Nanobody edits at a binding site on bovine LSm1

An arginine in a loop, just past a strand of hydrophobic residues, marks this site on bovine U6 snRNA-associated Sm-like protein LSm1. All structures and binding outcomes here are computed, not measured.

Target sequence: MNYMPGTASLIEDIDKKHLVLLRDGRTLIGFLRSIDQFANLVLHQTVERIHVGKKYGDIPRGIFVVRGENVVLLGEIDLEKESDTPLQQVSIEEILEEQRVEQQTKLEAEKLKVQALKDRGLSIPRADTLEEY

Starting nanobody sequence: EVQLVESGGGLVQPGGSLRLSCAASGFTLSNFAMSWVRQAPGKGLEWVAVIIWKSGLTDYVDSVKGRFTISRDNAKKSLYLQMNSLRAEDTAVYYCARNSDDTVEVDPDSIDVRGQGTLVTVSS

Here is the predicted structure of the unmutated complex.
């Protein structure tokens, strides 16, 4: 549910926990407190959730104001699903280290992929090798 | 240059009311998320209320909801906080704050510009 007409008058999802996926790749999990007709959001008790493999960690963020144009996905979280998940919650320090290791592993795998393409005379996919574009 | 100047603080009895004002200069209020934050003695900054972008969507920390009202007058370049039914725990220095014009965490580390603060003391 990304947008609802007359959101101030139709906010039935107020104070329910939501997952918000942003265009920049961040995942926010927080309680939806306000939404307007442009799908701008105010979230409370918000965490930024980082997933690595079967682990996740939550960075406490507090209050987030979200521009509707940055929302890729907005969904209500069933509070019972977290107890049913095989995912392991870990500390912020651990998840950030796991993320660093995963990124290093992906970088090394990408170097091997790029080299294999060069060995076959194929072009390098831009999305796989460029960090700033 | 961008400036925010708070005023309207003072001493008030529990149950009383105050209206804080924030004079803004150097930017268009409705382009930014504007907030009030406060700092109680010996504590860190606490977000109080926000009014965002052109739509003027507002929200509040639970402890003040129903008692405080954030508002703005874009033509006068002023942000306001009407505080009613004041309690001793509302005693703090109150700051007017500008946050980024994009998706942002509304906390002390995310504040773009903040004024000097105005002291509110709620005491018998």
């Amino acid at each position: 549910m990304n947008y609802m007409p007359g959101t101030a008058s139709l906010i039935e999802d107020i104070d329910k926990k939501h997952l918000v996926l942003l265009r920049d790749g961040r995942t926010l999990i927080g309680f939806l407190r306000s939404i307007d007709q442009f799908a701008n959001l105010v979230l409370h008790q918000t965490v930024e959730r980082i997933h690595v493999g079967k682990k996740y960690g939550d960075i406490p963020r507090g209050i987030f104001v979200v521009r509707g144009e940055n929302v890729v996905l907005l969904g209500e979280i069933d509070l019972e699903k977290e107890s049913d998940t095989p995912l392991q919650q870990v500390s912020i320090e651990e998840i950030l280290e796991e993320q660093r290791v995963e990124q290093q592993t992906k970088l090394e795998a990408e170097k091997l992929k790029v080299q294999a393409l060069k060995d076959r005379g194929l072009s390098i996919p831009r999305a796989d090798t460029l960090e700033e574009y | 240059e961008v400036q925010l100047v708070e005023s309207g603080g003072g001493l008030v009895q529990p149950g009383g009311s105050l209206r804080l004002s924030c004079a803004a200069s150097g930017f268009t209020l409705s382009n930014f998320a504007m907030s009030w934050v406060r700092q109680a003695p010996g504590k860190g900054l606490e977000w109080v209320a926000v009014i965002i972008w052109k739509s003027g969507l507002t929200d509040y920390v639970d402890s003040v909801k129903g008692r405080f009202t954030i508002s703005r007058d874009n033509a006068k370049k002023s942000l306001y906080l009407q505080m009613n039914s004041l309690r001793a725990e509302d005693t703090a220095v109150y700051y007017c704050a500008r946050n980024s014009d994009d998706t942002v965490e509304v906390d002390p580390d995310s504040i773009d510009v903040r004024g000097q603060g105005t002291l509110v003391t709620v005491s018998s």

Numbering is sequential along each chain and follows no antibody scheme. The arginine is target R67, and the hydrophobic stretch is I63 to V66. The binder's CDR3 lies along this strand, while CDR2 reaches from it to target R33 through D36. Each mutant is built on, and compared with, the best design so far, called the reference.

The predicted affinity of the F32D/T103V mutant decreases. In CDR3, valine keeps threonine's contacts with target F64 and V66 and adds L22, but loses hydrogen bonds to N70 and the R67 backbone. Binder position 32, in CDR1, makes no lasting contact in either form, yet binder W53 loses much of its packing, so F32D may act indirectly.

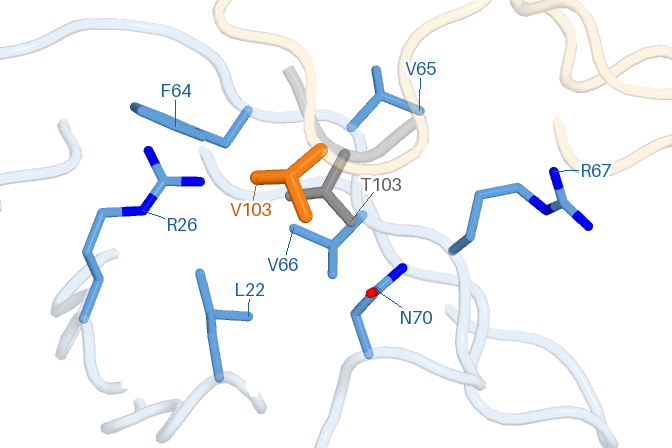
T103V near target F64, V66, R67 and N70, with the old side chain gray, the new one orange and target residues blue. Throughout, dashed lines are the polar contacts of just the one model drawn; a bond that most other predictions lack is treated as absent in the text.

The modelled interface after A33W and W53L is plausibly less stable. In the reference, binder A33 only grazes target V65, while W53 in CDR2 rests against target N40, V65, V66 and R67. The mutant cannot be placed reliably, so crowding at 33 and lost packing at 53 remain conjectures.

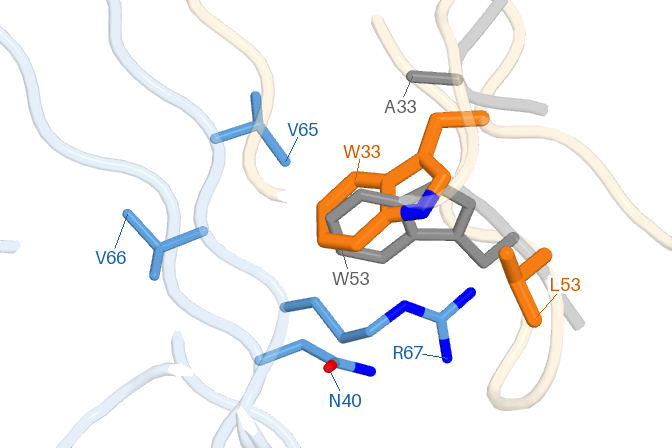
A33W and W53L with target N40, V65, V66 and R67.

With L57H and T58E in CDR2, predicted binding is weaker than for the reference. Histidine still lies against target S34, I35 and D36 and adds a hydrogen bond to S34. However, binder position 58 loses its backbone hydrogen bond to that serine, and binder D59 loses its salt bridge to target R33, which may outweigh the gain.

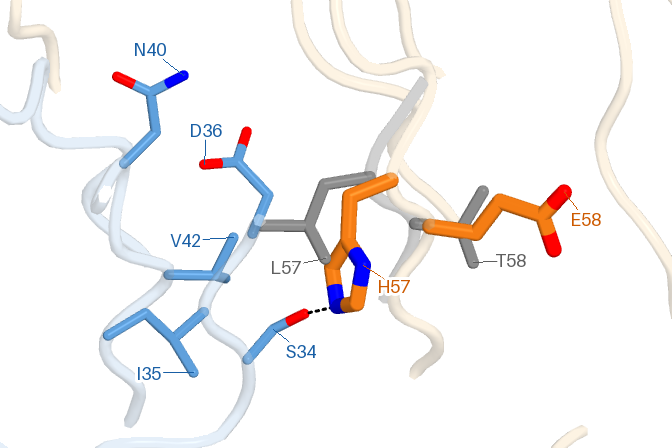
L57H and T58E beside target S34, I35 and D36.

Much weaker binding is computed for W53Q with D102Q. The edits remove the broad ring covering target V65 to R67 and the CDR3 aspartate bonded to target N70. No dependable pose emerges, but a second setback on replacing W53 with a nonaromatic residue suggests that the ring matters.

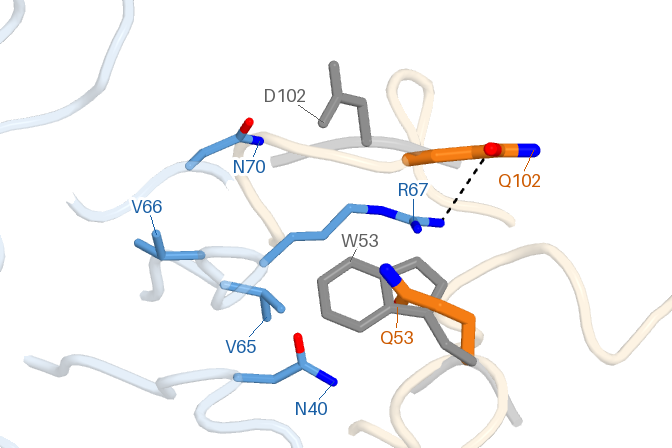
W53Q and D102Q with target N40, V65, R67 and N70.

When introduced together, W53Y and T103W have essentially no effect on predicted binding. Tyrosine keeps the contacts with target N40, V65 and R67, consistent with another aromatic ring serving here. Binder W103 reaches target L22, R26 and F64, and the backbone pairing of CDR3 with the strand shifts. Neither edit is kept.

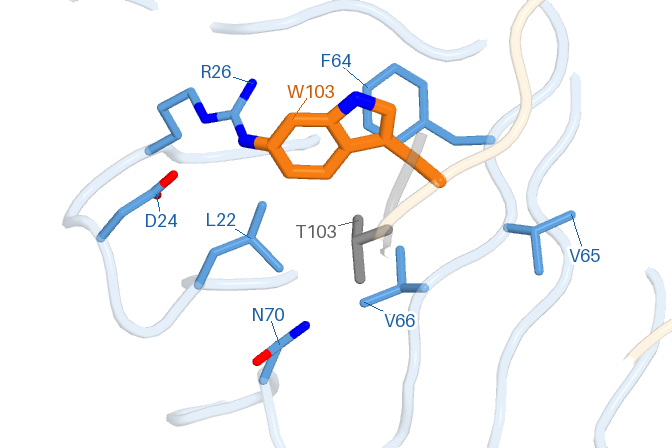
T103W among target L22, R26, F64 and V65.

The L57Y/E105W mutant's predicted affinity falls sharply. In the reference, binder L57 covers target S34 to D36, and E105 in CDR3 touches target F64 and forms a salt bridge with R61. Two bulkier residues may be hard to accommodate together, but the pose is too uncertain to tell.

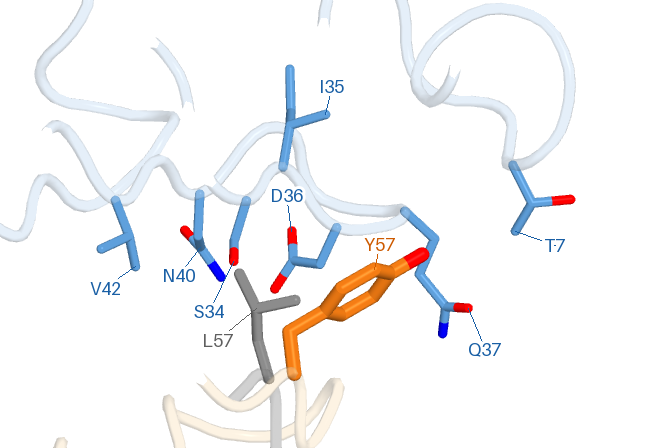
L57Y near target S34, I35 and D36.

After D101G and E105L, the modelled interface is plausibly as stable as before. Binder position 101 loses its backbone hydrogen bond to target R67. Leucine gives up the salt bridge to target R61, but meets I63 and V65 and pairs with the I63 backbone, perhaps in compensation. The starting design remains the reference.

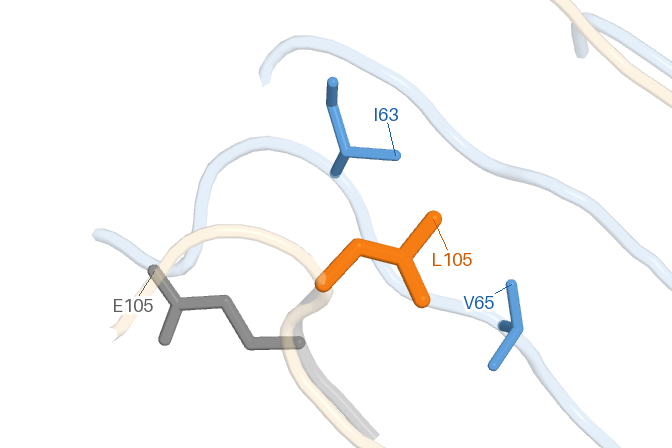
E105L by target I63 and V65, with the old binder laid onto the new pose.

With T103V and E105R in place, predicted binding is stronger than for the reference, and both edits are carried forward. Valine sits against target F64, a reasonable hydrophobic match. Yet hydrogen bonds to target R67 and N70 disappear, and the salt bridge with R61 gives way to neighbouring positive charges. These contacts do not explain the gain.

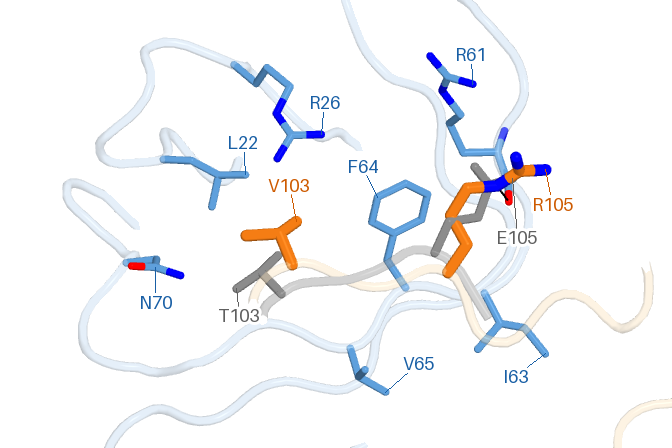
T103V and E105R with target R61, F64 and N70.

Essentially unaltered binding is computed for D101G with R105E, and neither is kept. Binder position 101 has no stable contact before or after, while glutamate restores the salt bridge to target R61. Reversing the charge at 105 without evident effect suggests that this pairing contributes little, although the glycine could mask a difference.

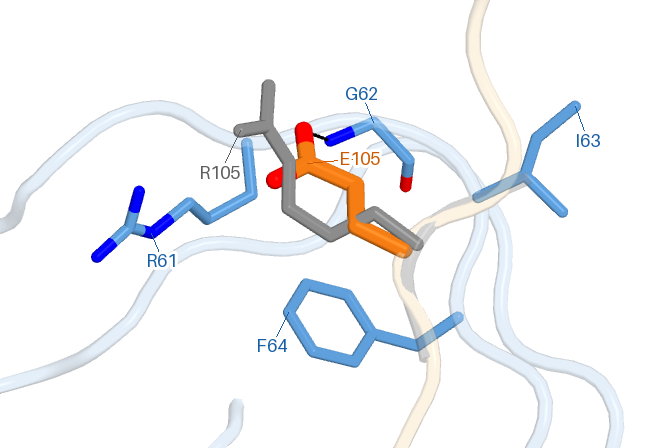
R105E beside target R61, G62 and F64.

Introducing N31D and V106L leaves predicted binding about the same, and the reference stands. In CDR1, position 31 loses a backbone hydrogen bond to target R67. Leucine touches target I63 and pairs with its backbone, whereas V106 has no persistent contact in this reference. Binder D59 also loses its salt bridge to target R33, so gains and losses may cancel.

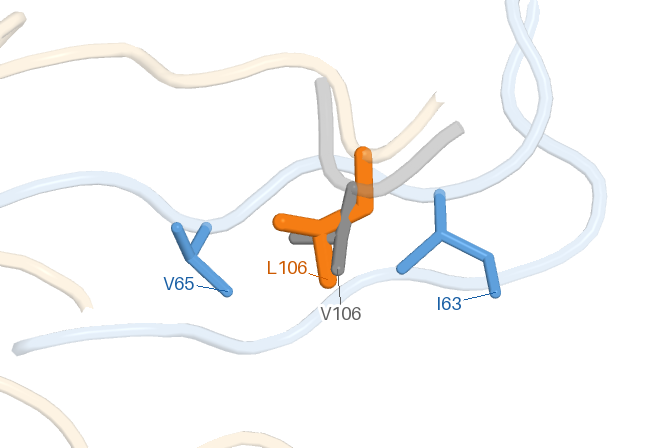
V106L next to target I63 and V65.

Predicted affinity decreases for the V103A/V106P mutant. Alanine still touches target F64 but offers less hydrophobic surface. Proline lies against target R61 and G62 and lacks the amide hydrogen used in strand pairing. Either could be costly, as could the contacts that CDR2 loses with target D36 and F38.

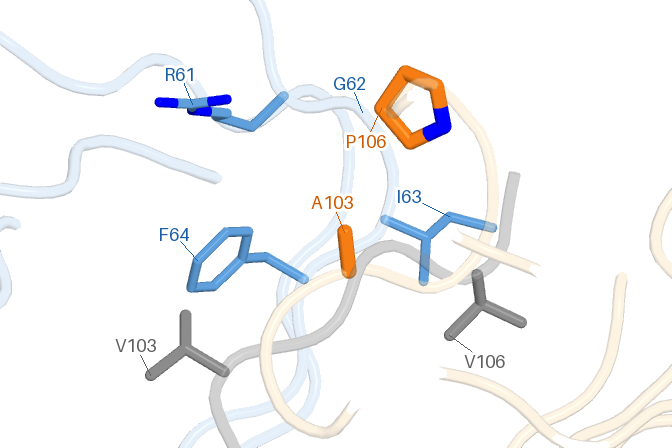
V103A and V106P along target R61 to F64, with the old binder laid onto the new pose.

The modelled interface after K54E and N99Y is plausibly more stable, and this mutant becomes the reference. Position 99 in CDR3 has no regular target contact as either residue. In CDR2, an unengaged lysine becomes a glutamate that just brushes target R67. A better charge match is a reasonable inference, though an indirect effect of Y99 is also possible.

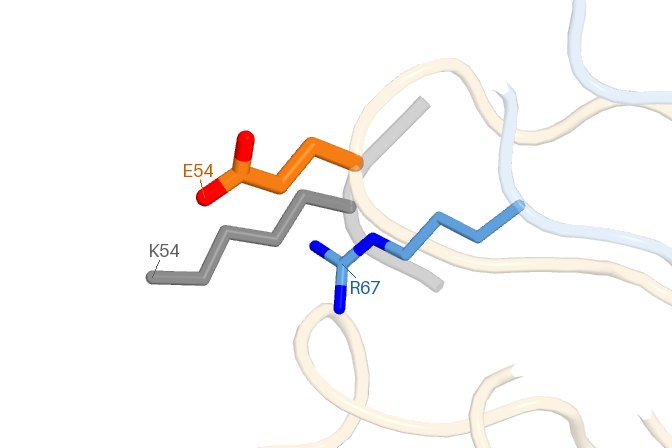
K54E near target R67.

With D102W and V104M in place, predicted binding is far weaker than for the reference, in which binder D102 now forms a salt bridge with target R67. Tryptophan keeps the backbone pairing there and reaches target L22, D24 and N70, but removes the charge. Methionine preserves valine's contacts with target V65. The lost salt bridge may contribute, along with reduced packing by binder W47 and L57.

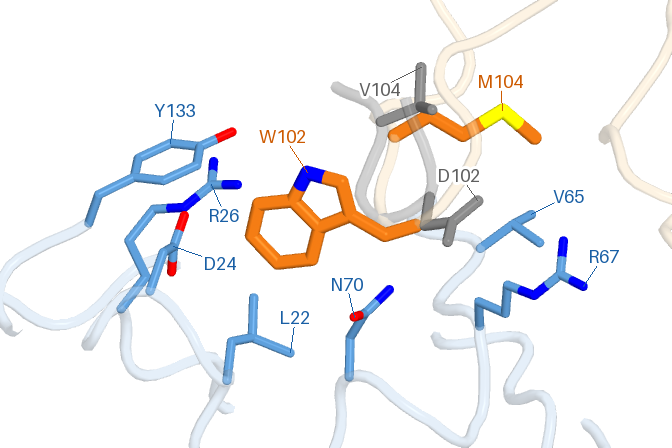
D102W and V104M with target L22, D24, V65, R67 and N70.

Tighter binding is computed for D101G with V106L, and both join the reference. Position 101 remains without a stable contact. Binder V106 already pairs with target I63 and touches I63 and V65 in this background, and leucine does likewise, perhaps filling the space better. Framework Y60 gains a backbone hydrogen bond to target R33. Each edit appeared earlier in a neutral mutant, so the benefit seems to depend on context.

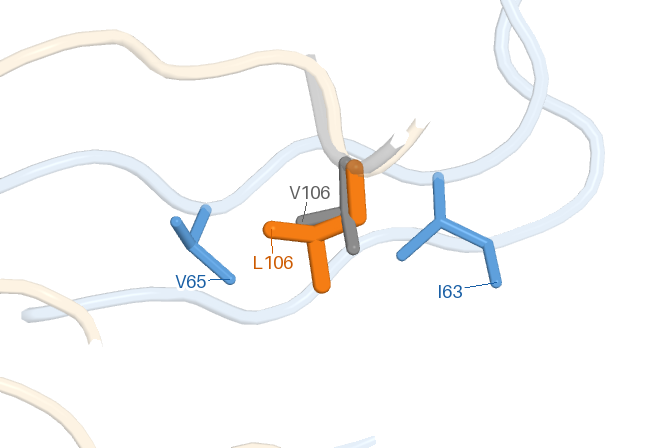
V106L with target I63 and V65.

When introduced into this binder, E54Q and L57Y make little difference to predicted binding and are not kept. The salt bridge that binder E54 now makes with target R67 becomes a hydrogen bond. Tyrosine extends to target G6, T7 and A8, possibly offsetting that change. L57Y is therefore tolerated here, despite the earlier result alongside E105W.

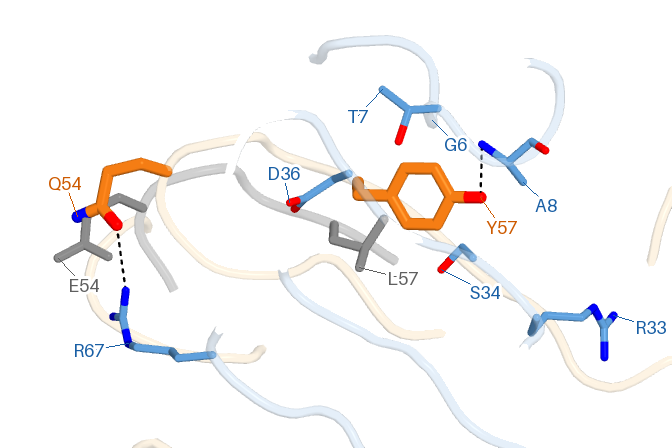
L57Y and E54Q with target G6, T7, A8, S34 and R67.

The E54S/R105Y mutant's predicted affinity decreases. Tyrosine retains arginine's packing against target R61 and F64 and its hydrogen bond to the R61 backbone. Serine loses the link to target R67 altogether, unlike the glutamine tried before, making position 54 the likelier cause.

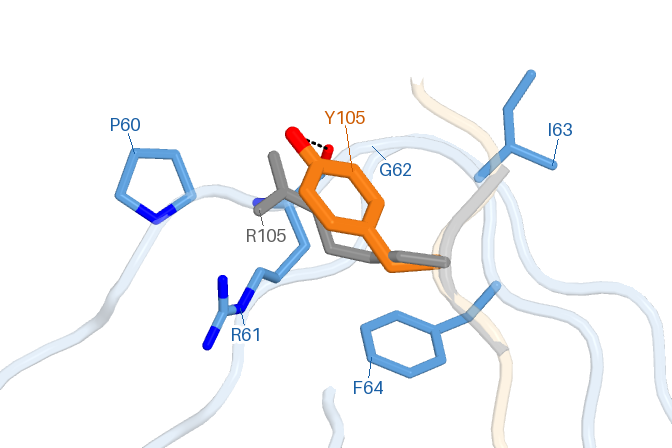
R105Y beside target R61 and F64.

After D102N and V103W, the modelled interface is plausibly far less stable. Asparagine keeps the backbone pairing with target R67 but cannot form the salt bridge. Tryptophan adds target D24 and R26 to valine's contacts, while binder V104 loses its packing against target V65. W103 was tolerated in an earlier background, so suspicion falls on the lost charge, although crowding is not excluded.

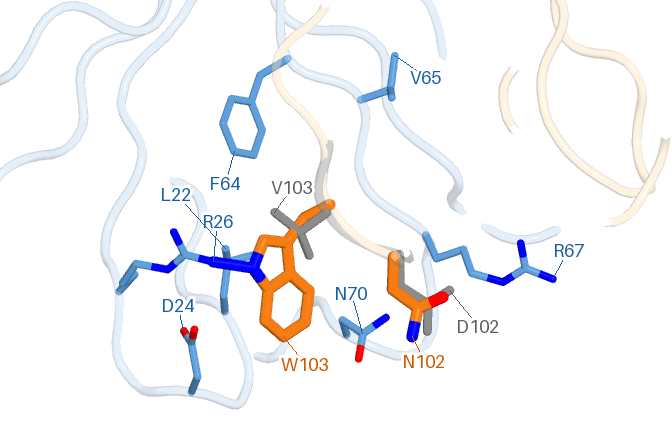
V103W and D102N among target L22, D24, R26, F64 and R67.

The best design overall carries K54E, N99Y, D101G, T103V, E105R and V106L. It is predicted to bind far better than the starting nanobody, with moderate confidence in the modelled interface.

Final sequence: EVQLVESGGGLVQPGGSLRLSCAASGFTLSNFAMSWVRQAPGKGLEWVAVIIWESGLTDYVDSVKGRFTISRDNAKKSLYLQMNSLRAEDTAVYYCARYSGDVVRLDPDSIDVRGQGTLVTVSS

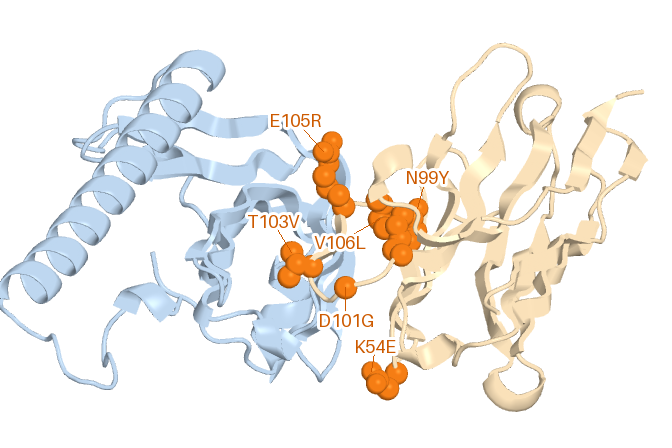
The final complex, with the target pale blue, the binder pale orange and side chains that differ from the start as orange spheres.

The predictions favor a binder that meets target R67 with acidic side chains at 54 and 102 and an aromatic ring at 53. Along target I63 to V66, they favor CDR3 backbone pairing and medium-sized hydrophobic residues: valine at 103 and 104, and leucine at 106. Binder position 105 lies against target R61 and F64 and appears to accept either charge. Across the rest of the site, binder L57 covers target S34 to D36, binder D59 and D62 pair with target R33, and framework W47 rests on target H44 and I63.

Because the edits came in pairs, these individual preferences are inferences. The predictions argue against removing the ring at binder position 53 or the charge at 102, and against a residue at 54 too short to reach target R67. More tentatively, they disfavor aspartate at 32, bulk at 33, histidine at 57 with glutamate at 58, tyrosine at 57 with tryptophan at 105, and alanine at 103 with proline at 106.